# Fitting a nanobody to ribosomal protein uL30

How can one binder cover nonpolar helix surfaces, satisfy the polar groups beside them and pair with an exposed strand? That is the problem this site on bacterial large ribosomal subunit protein uL30 poses for a nanobody. All structures and binding outcomes here are computed, with no experiment behind them.

Target sequence: MWYLTDKKAKAMGKIRITQIRSQINRPKNQKLTLEALGLKKNQQSVEHEETPQIKGMVNKVKHLVKVENV

Starting nanobody: EVQLLESGGGEVQPGGSLRLSCAASGFTGTFPMMSWYRQAPGKQREWVSTILKGGDTFYAESVKGRFTISRDNAKNTLYLQMSSLRAEDTAVYYCAAIVIVPGPPGSIVLISKDYWGQGTLVTVKP

The predicted pose of the binder on its target:
């Protein structure tokens, strides 16, 4: 029996992640983390579900982004 | 339509190894992020590992040192090499992928869209 994956069953909220500092001159792993989140330039925002993997990625770049609950 | 299909599950003894695969179809680009999740009977779905388009990897603490995630961007295929398997690793393993798409017209806010496979069962015998 497959356990269902139900995106809404977790009651997870969404977060808005905004790049507030330049990724120029940042370590490659930080640049790639921002790119994977969908951020390419300052003042760009992306909304993600607040999942453990997204939280981990945000932590890697928390000095470069602002996070808001939406 | 984007579809993810997992394979490679099966029964294994404690200490054994398995390699899971996840093939993507219906998508012509390269996913920025691909992940493995698992769900044991009676438990909530749990994140296992993530690999980014650029190759950076992330692991849940419970699997660090035992599992290795990899991807082949040209084939849009995700892999999970599992070693030193234990009874608590028994679960249905799910492939997930995320794309970033534009938000509403006139907005600079982007949104993520998730795709999930149907899962492959891994059983580690006691």
């Amino acid at each position: 029996m497959w356990y269902l994956t139900d995106k809404k069953a977790k009651a997870m909220g969404k977060i808005r992640i905004t790049q507030i500092r330049s990724q120029i001159n940042r370590p490659k792993n930080q640049k790639l983390t921002l790119e994977a989140l969908g951020l390419k330039k300052n003042q760009q925002s992306v909304e993600h579900e607040e999942t453990p993997q997204i939280k981990g990625m945000v932590n890697k770049v928390k000095h470069l982004v602002k996070v808001e609950n939406v | 339509e984007v579809q993810l299909l997992e394979s490679g599950g099966g029964e294994v003894q404690p200490g054994g190894s398995l390699r899971l695969s996840c093939a993507a179809s219906g998508f012509t680009g390269t996913f920025p992020m691909m992940s493995w999740y698992r769900q044991a009977p009676g438990k909530q779905r749990e994140w296992v590992s993530t690999i980014l388009k650029g190759g950076d990897t992330f692991y849940a603490e419970s699997v660090k040192g035992r599992f290795t995630i990899s991807r082949d961007n040209a084939k849009n295929t995700l892999y999970l090499q599992m070693s030193s398997l234990r009874a608590e690793d028994t679960a249905v393993y799910y492939c997930a992928a995320i794309v970033i798409v534009p938000g509403p017209p006139g907005s600079i806010v982007l949104i993520s869209k998730d795709y999930w496979g149907q899962g492959t069962l891994v059983t580690v015998k006691p």

Numbering runs sequentially along each chain and follows no antibody scheme. Every edit is in the binder, whose binding loops are CDR1, CDR2 and CDR3. Each design is built from and compared with the reference, the best design so far.

## 1. L52->R and G54->R

In CDR2, L52 rests against target A36 and M57, while G54 grazes target L32. Do L52->R and G54->R hurt binding?

Yes, predicted binding falls, and the start remains the reference. The model cannot place this binder reliably. Two long, charged side chains may suit this nonpolar patch poorly, though neither can be blamed alone.

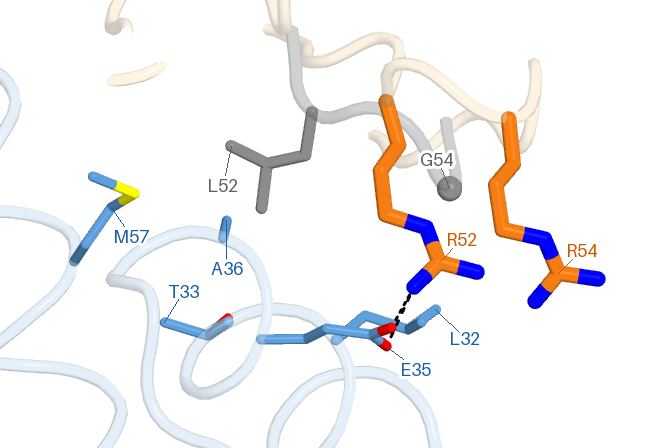
L52->R and G54->R near target L32, A36 and M57, with old side chains gray, new ones orange and target residues blue. Only one of the repeated predictions is pictured each time, with dashes for its possible hydrogen bonds; a bond that most other predictions lack is treated as absent in the text.

## 2. G54->Y

G54 only brushes target L32. What does G54->Y mean for binding?

Predicted binding is about the same, so glycine stays. The tyrosine lies against target L32 and E35 and hydrogen-bonds to the latter. Stripping water from those polar groups may cancel the benefit.

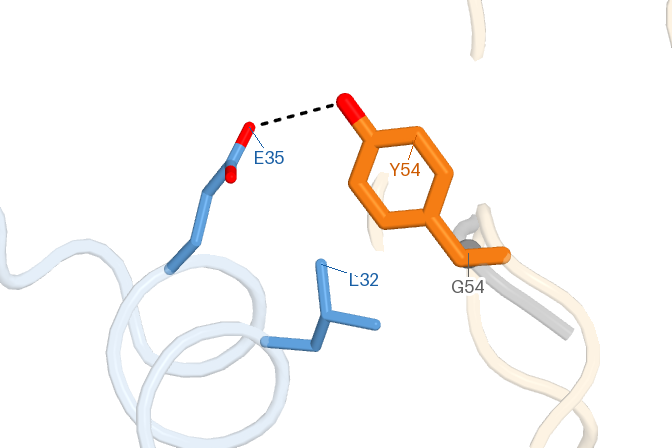
G54->Y beside target L32 and E35.

## 3. M33->I

M33 in CDR1 contacts target I54 and M57. Would M33->I make the binder better?

Probably, yes: predicted binding improves, and this becomes the reference. Isoleucine meets target A36 and M57, while binder S112 loses its hydrogen bond to target H48. A shorter, less flexible side chain may settle between the helices at lower cost.

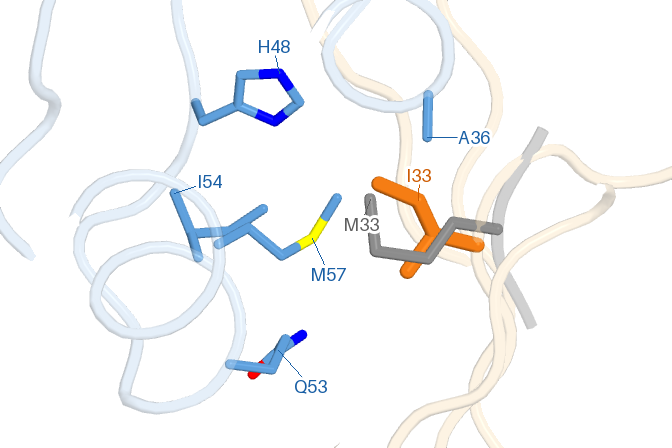
M33->I among target A36, I54 and M57.

## 4. L52->I and G54->N

L52 touches target A36 and M57, and G54 hardly reaches target L32. Does pairing L52->I with G54->N improve binding, or is it a liability?

The pair is a predicted liability and is dropped. The asparagine contacts target L32, while the isoleucine keeps target A36 but misses M57. That lost packing may matter, but either edit could cause it.

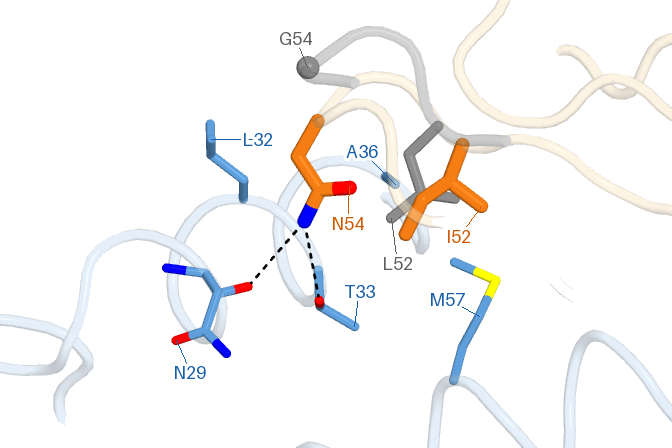
L52->I and G54->N near target L32, A36 and M57.

## 5. L110->Y

L110 in CDR3 lies against target Q44 and V46, its backbone hydrogen-bonded to those of target S45 and E47. Is L110->Y worth it?

Probably not; binding is predicted to fall, so leucine stays. Tyrosine preserves the backbone pairing and the contact with target V46 but loses Q44, while binder R45 reaches target W2. The ring may fit less comfortably along the strand.

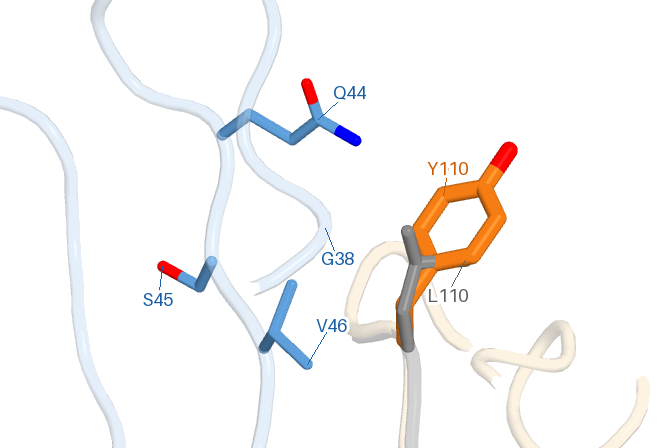
L110->Y alongside target Q44, S45 and V46.

## 6. I111->P

I111 only skims target V46 and E47. Does I111->P hurt binding?

Yes, modelled binding weakens, and the reference stands. Proline grazes target E47, and binder S112 regains its bond to target H48, but binder I100 loses target V46. Proline restricts the backbone and may strain this strand-pairing stretch.

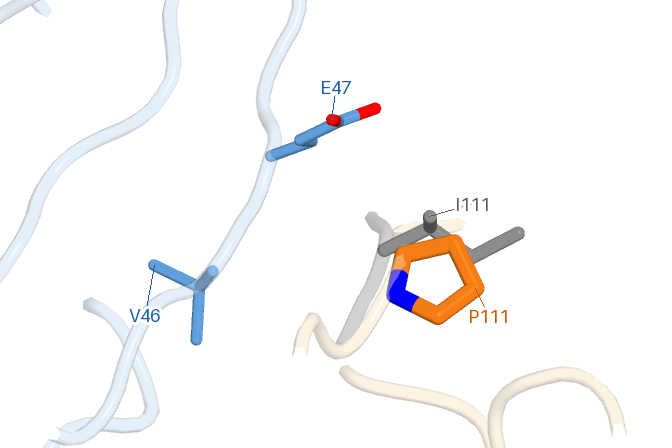
I111->P beside target V46 and E47.

## 7. I100->M

I100 in CDR3 nestles against target L37, G38 and V46. What follows from I100->M?

Reduced binding is predicted, so isoleucine remains. No dependable bound arrangement emerges, leaving no contacts to interpret. One possibility is that this spot prefers a compact, branched side chain.

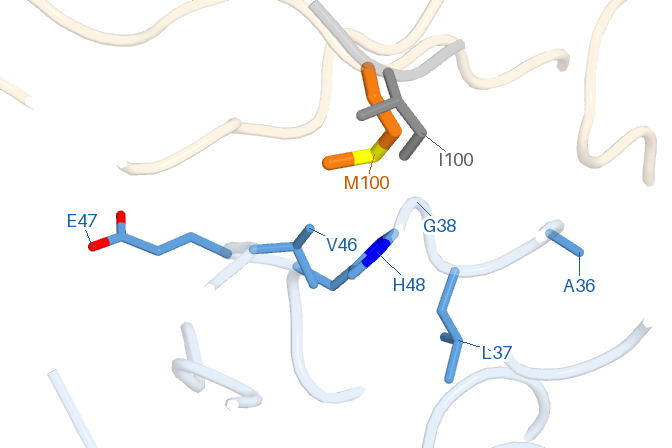
I100->M near target L37, G38 and V46.

## 8. D56->L and F58->D

In CDR2, D56 scarcely meets target N29 and T33, while F58 leans on target M57 and K60. Would D56->L with F58->D make the binder better?

Probably, yes: the predicted gain is large, and both edits enter the reference. Leucine covers target N29 and L32, and the new aspartate forms a salt bridge with target K60. Binder T50 replaces binder Y37 as a hydrogen-bond partner of target Q53. The pair plausibly puts nonpolar surface and negative charge where each has a partner, though their shares cannot be separated here.

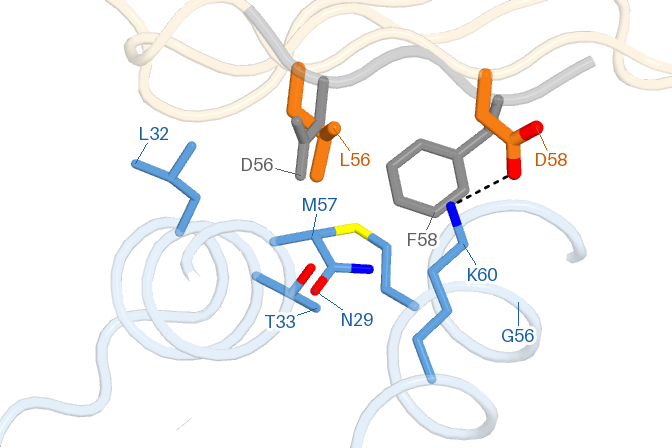
D56->L and F58->D with target N29, L32, M57 and K60.

## 9. D58->Y

D58 pairs its charge with target K60. Is D58->Y an improvement or a liability?

It is a liability in the prediction, so aspartate stays. Tyrosine touches target K60 and hydrogen-bonds to target T33. Binder Y37 also bonds to target Q53, and binder I98 meets target I54. These additions apparently cannot replace the salt bridge.

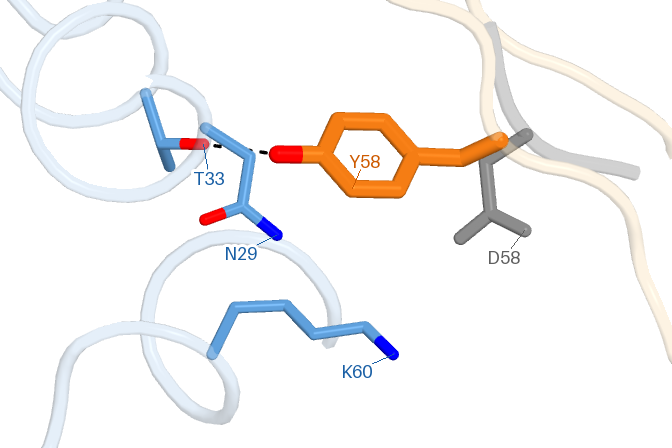
D58->Y near target T33 and K60.

## 10. S35->H and P104->W

S35 in CDR1 hydrogen-bonds to target Q53, while P104 in CDR3 has no lasting target contact. Are S35->H and P104->W worth making?

Probably not; weaker binding is expected, and neither is kept. Histidine touches target Q53 without the bond, and tryptophan finds no stable partner. Binder Y37 replaces T50 in bonding to that glutamine, binder I100 trades target V46 for H48, and the salt bridge to target K60 disappears. Crowding around the glutamine could be responsible, but the edits are not tested separately.

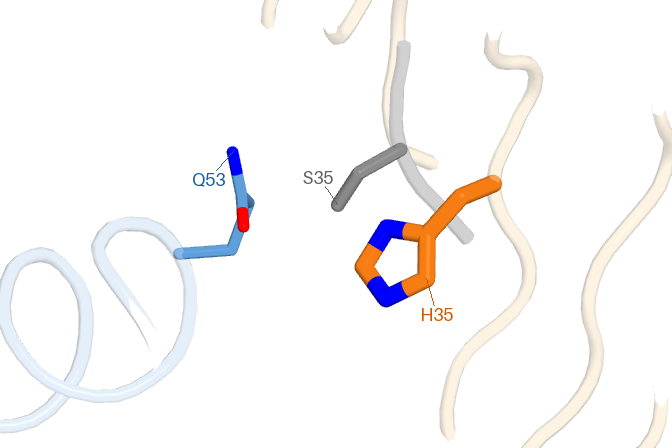
S35->H beside target Q53.

## 11. V101->I and D114->Y

In CDR3, V101 makes no consistent target contact and D114 brushes target E49. Do V101->I and D114->Y hurt binding?

No, predicted binding is essentially unchanged, and the reference holds. The isoleucine also lacks a partner, tyrosine rests on target E49 and T51, and binder Y37 bonds to target Q53. Extra contact here seems to count for little.

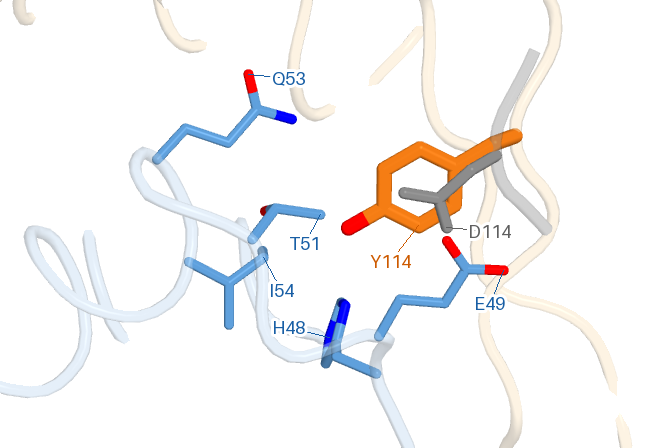
D114->Y near target E49 and T51.

## 12. I100->F and D114->S

I100 sits against target L37, G38 and V46, while D114 just reaches target E49. How does binding respond to I100->F with D114->S?

It drops sharply in the prediction, and both are discarded. Phenylalanine keeps the old contacts and adds target A36 and H48, serine still grazes target E49, and binder T50 loses its bond to target Q53. The ring may be too bulky despite touching more, although losing the aspartate could also contribute.

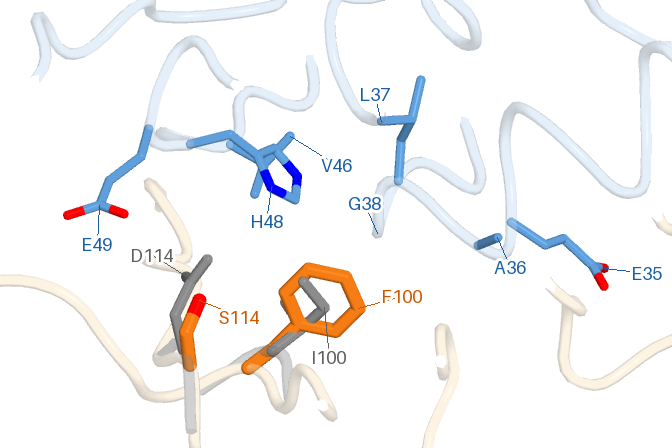
I100->F and D114->S with target L37, V46, H48 and E49.

## 13. L52->I

L52 still contacts target A36 and M57. Would L52->I alone make the binder better?

Probably, yes: computed binding improves, and the edit joins the reference. Isoleucine keeps both contacts and adds target L32, suggesting that its branching fits this patch. This casts suspicion on G54->N in design 4, although binder positions 56 and 58 also differ now.

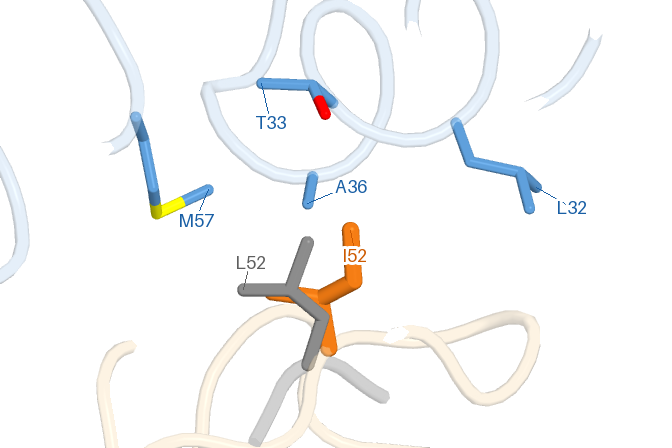
L52->I among target L32, A36 and M57.

## 14. V109->I

V109 in CDR3 lies along target S45, V46 and E47. Does V109->I improve binding, or is it a liability?

Neither; it is predicted to be neutral, so valine stays. Isoleucine holds those contacts and also reaches target R16. There appears to be room for the extra carbon but little reward.

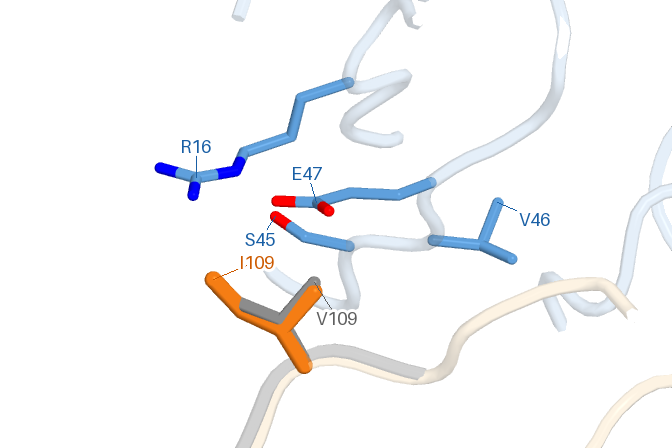
V109->I alongside target R16, S45, V46 and E47.

## 15. I52->G

I52 spans target L32, A36 and M57. Is I52->G worth it?

Probably not; binding is predicted to fall steeply, and isoleucine is retained. Glycine only skims target L32 and E35, and the binder shifts, making new contacts with those residues. Its CDR1 loses contacts with target A36, M57 and Q53. The missing side chain probably helps seat both loops.

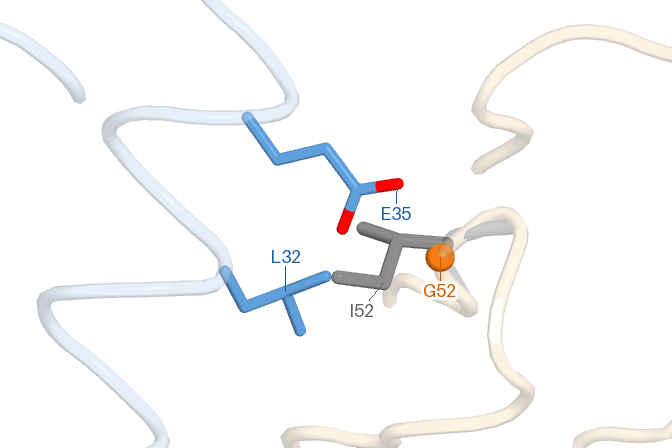
I52->G near target L32 and E35, with the old binder laid onto the new pose.

## 16. V109->A and S112->I

V109 contacts target S45, V46 and E47. S112 touches target H48 and hydrogen-bonds to the backbone of target E47 through both backbone and side chain. What do V109->A and S112->I do to binding?

Greatly reduced binding is predicted, and the reference stands. No trustworthy complex emerges. Alanine offers less packing surface and isoleucine lacks serine's hydroxyl, so either could undermine the strand pairing.

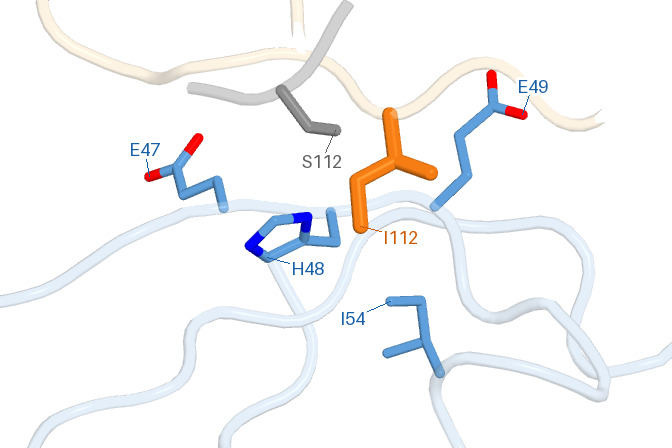
S112->I near target E47 and H48.

## What this target wants

The best overall is design 13, which carries M33->I, L52->I, D56->L and F58->D. It is predicted to bind far better than the start, with a confidently modelled interface.

Final nanobody: EVQLLESGGGEVQPGGSLRLSCAASGFTGTFPIMSWYRQAPGKQREWVSTIIKGGLTDYAESVKGRFTISRDNAKNTLYLQMSSLRAEDTAVYYCAAIVIVPGPPGSIVLISKDYWGQGTLVTVKP

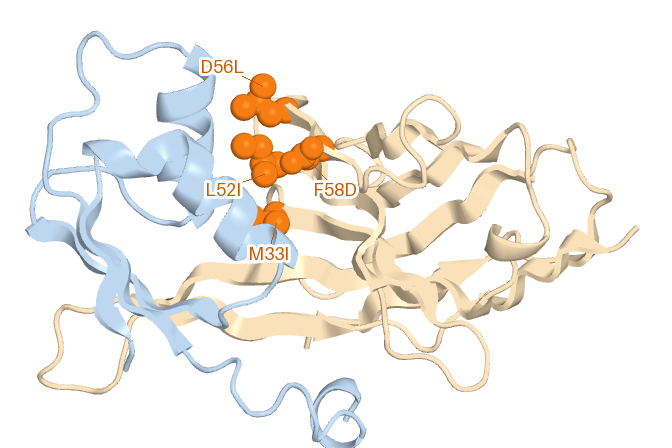
The final complex, with the target pale blue, the binder pale orange and side chains that differ from the start as orange spheres.

Over target L32, A36 and M57, the predictions favor branched nonpolar side chains: isoleucine at binder 33 and 52, and leucine at 56, though that leucine is never tested alone. Nearby, they favor aspartate at binder 58 facing target K60, and the small hydroxyl-bearing binder S35 and T50 facing target Q53.

Along the target strand, the favored design pairs the backbones of binder L110 and S112 with target S45 and E47. Valine or isoleucine serves at binder 109, and binder I100 covers target L37, G38 and V46.

The predictions argue against glycine at binder 52, tyrosine at 58 or 110, proline at 111 and methionine at 100. Paired edits also cast doubt on arginines over the nonpolar patch, a ring at 100 and replacing serine at 35 or 112. Matching shape and charge appears to matter more than adding contacts.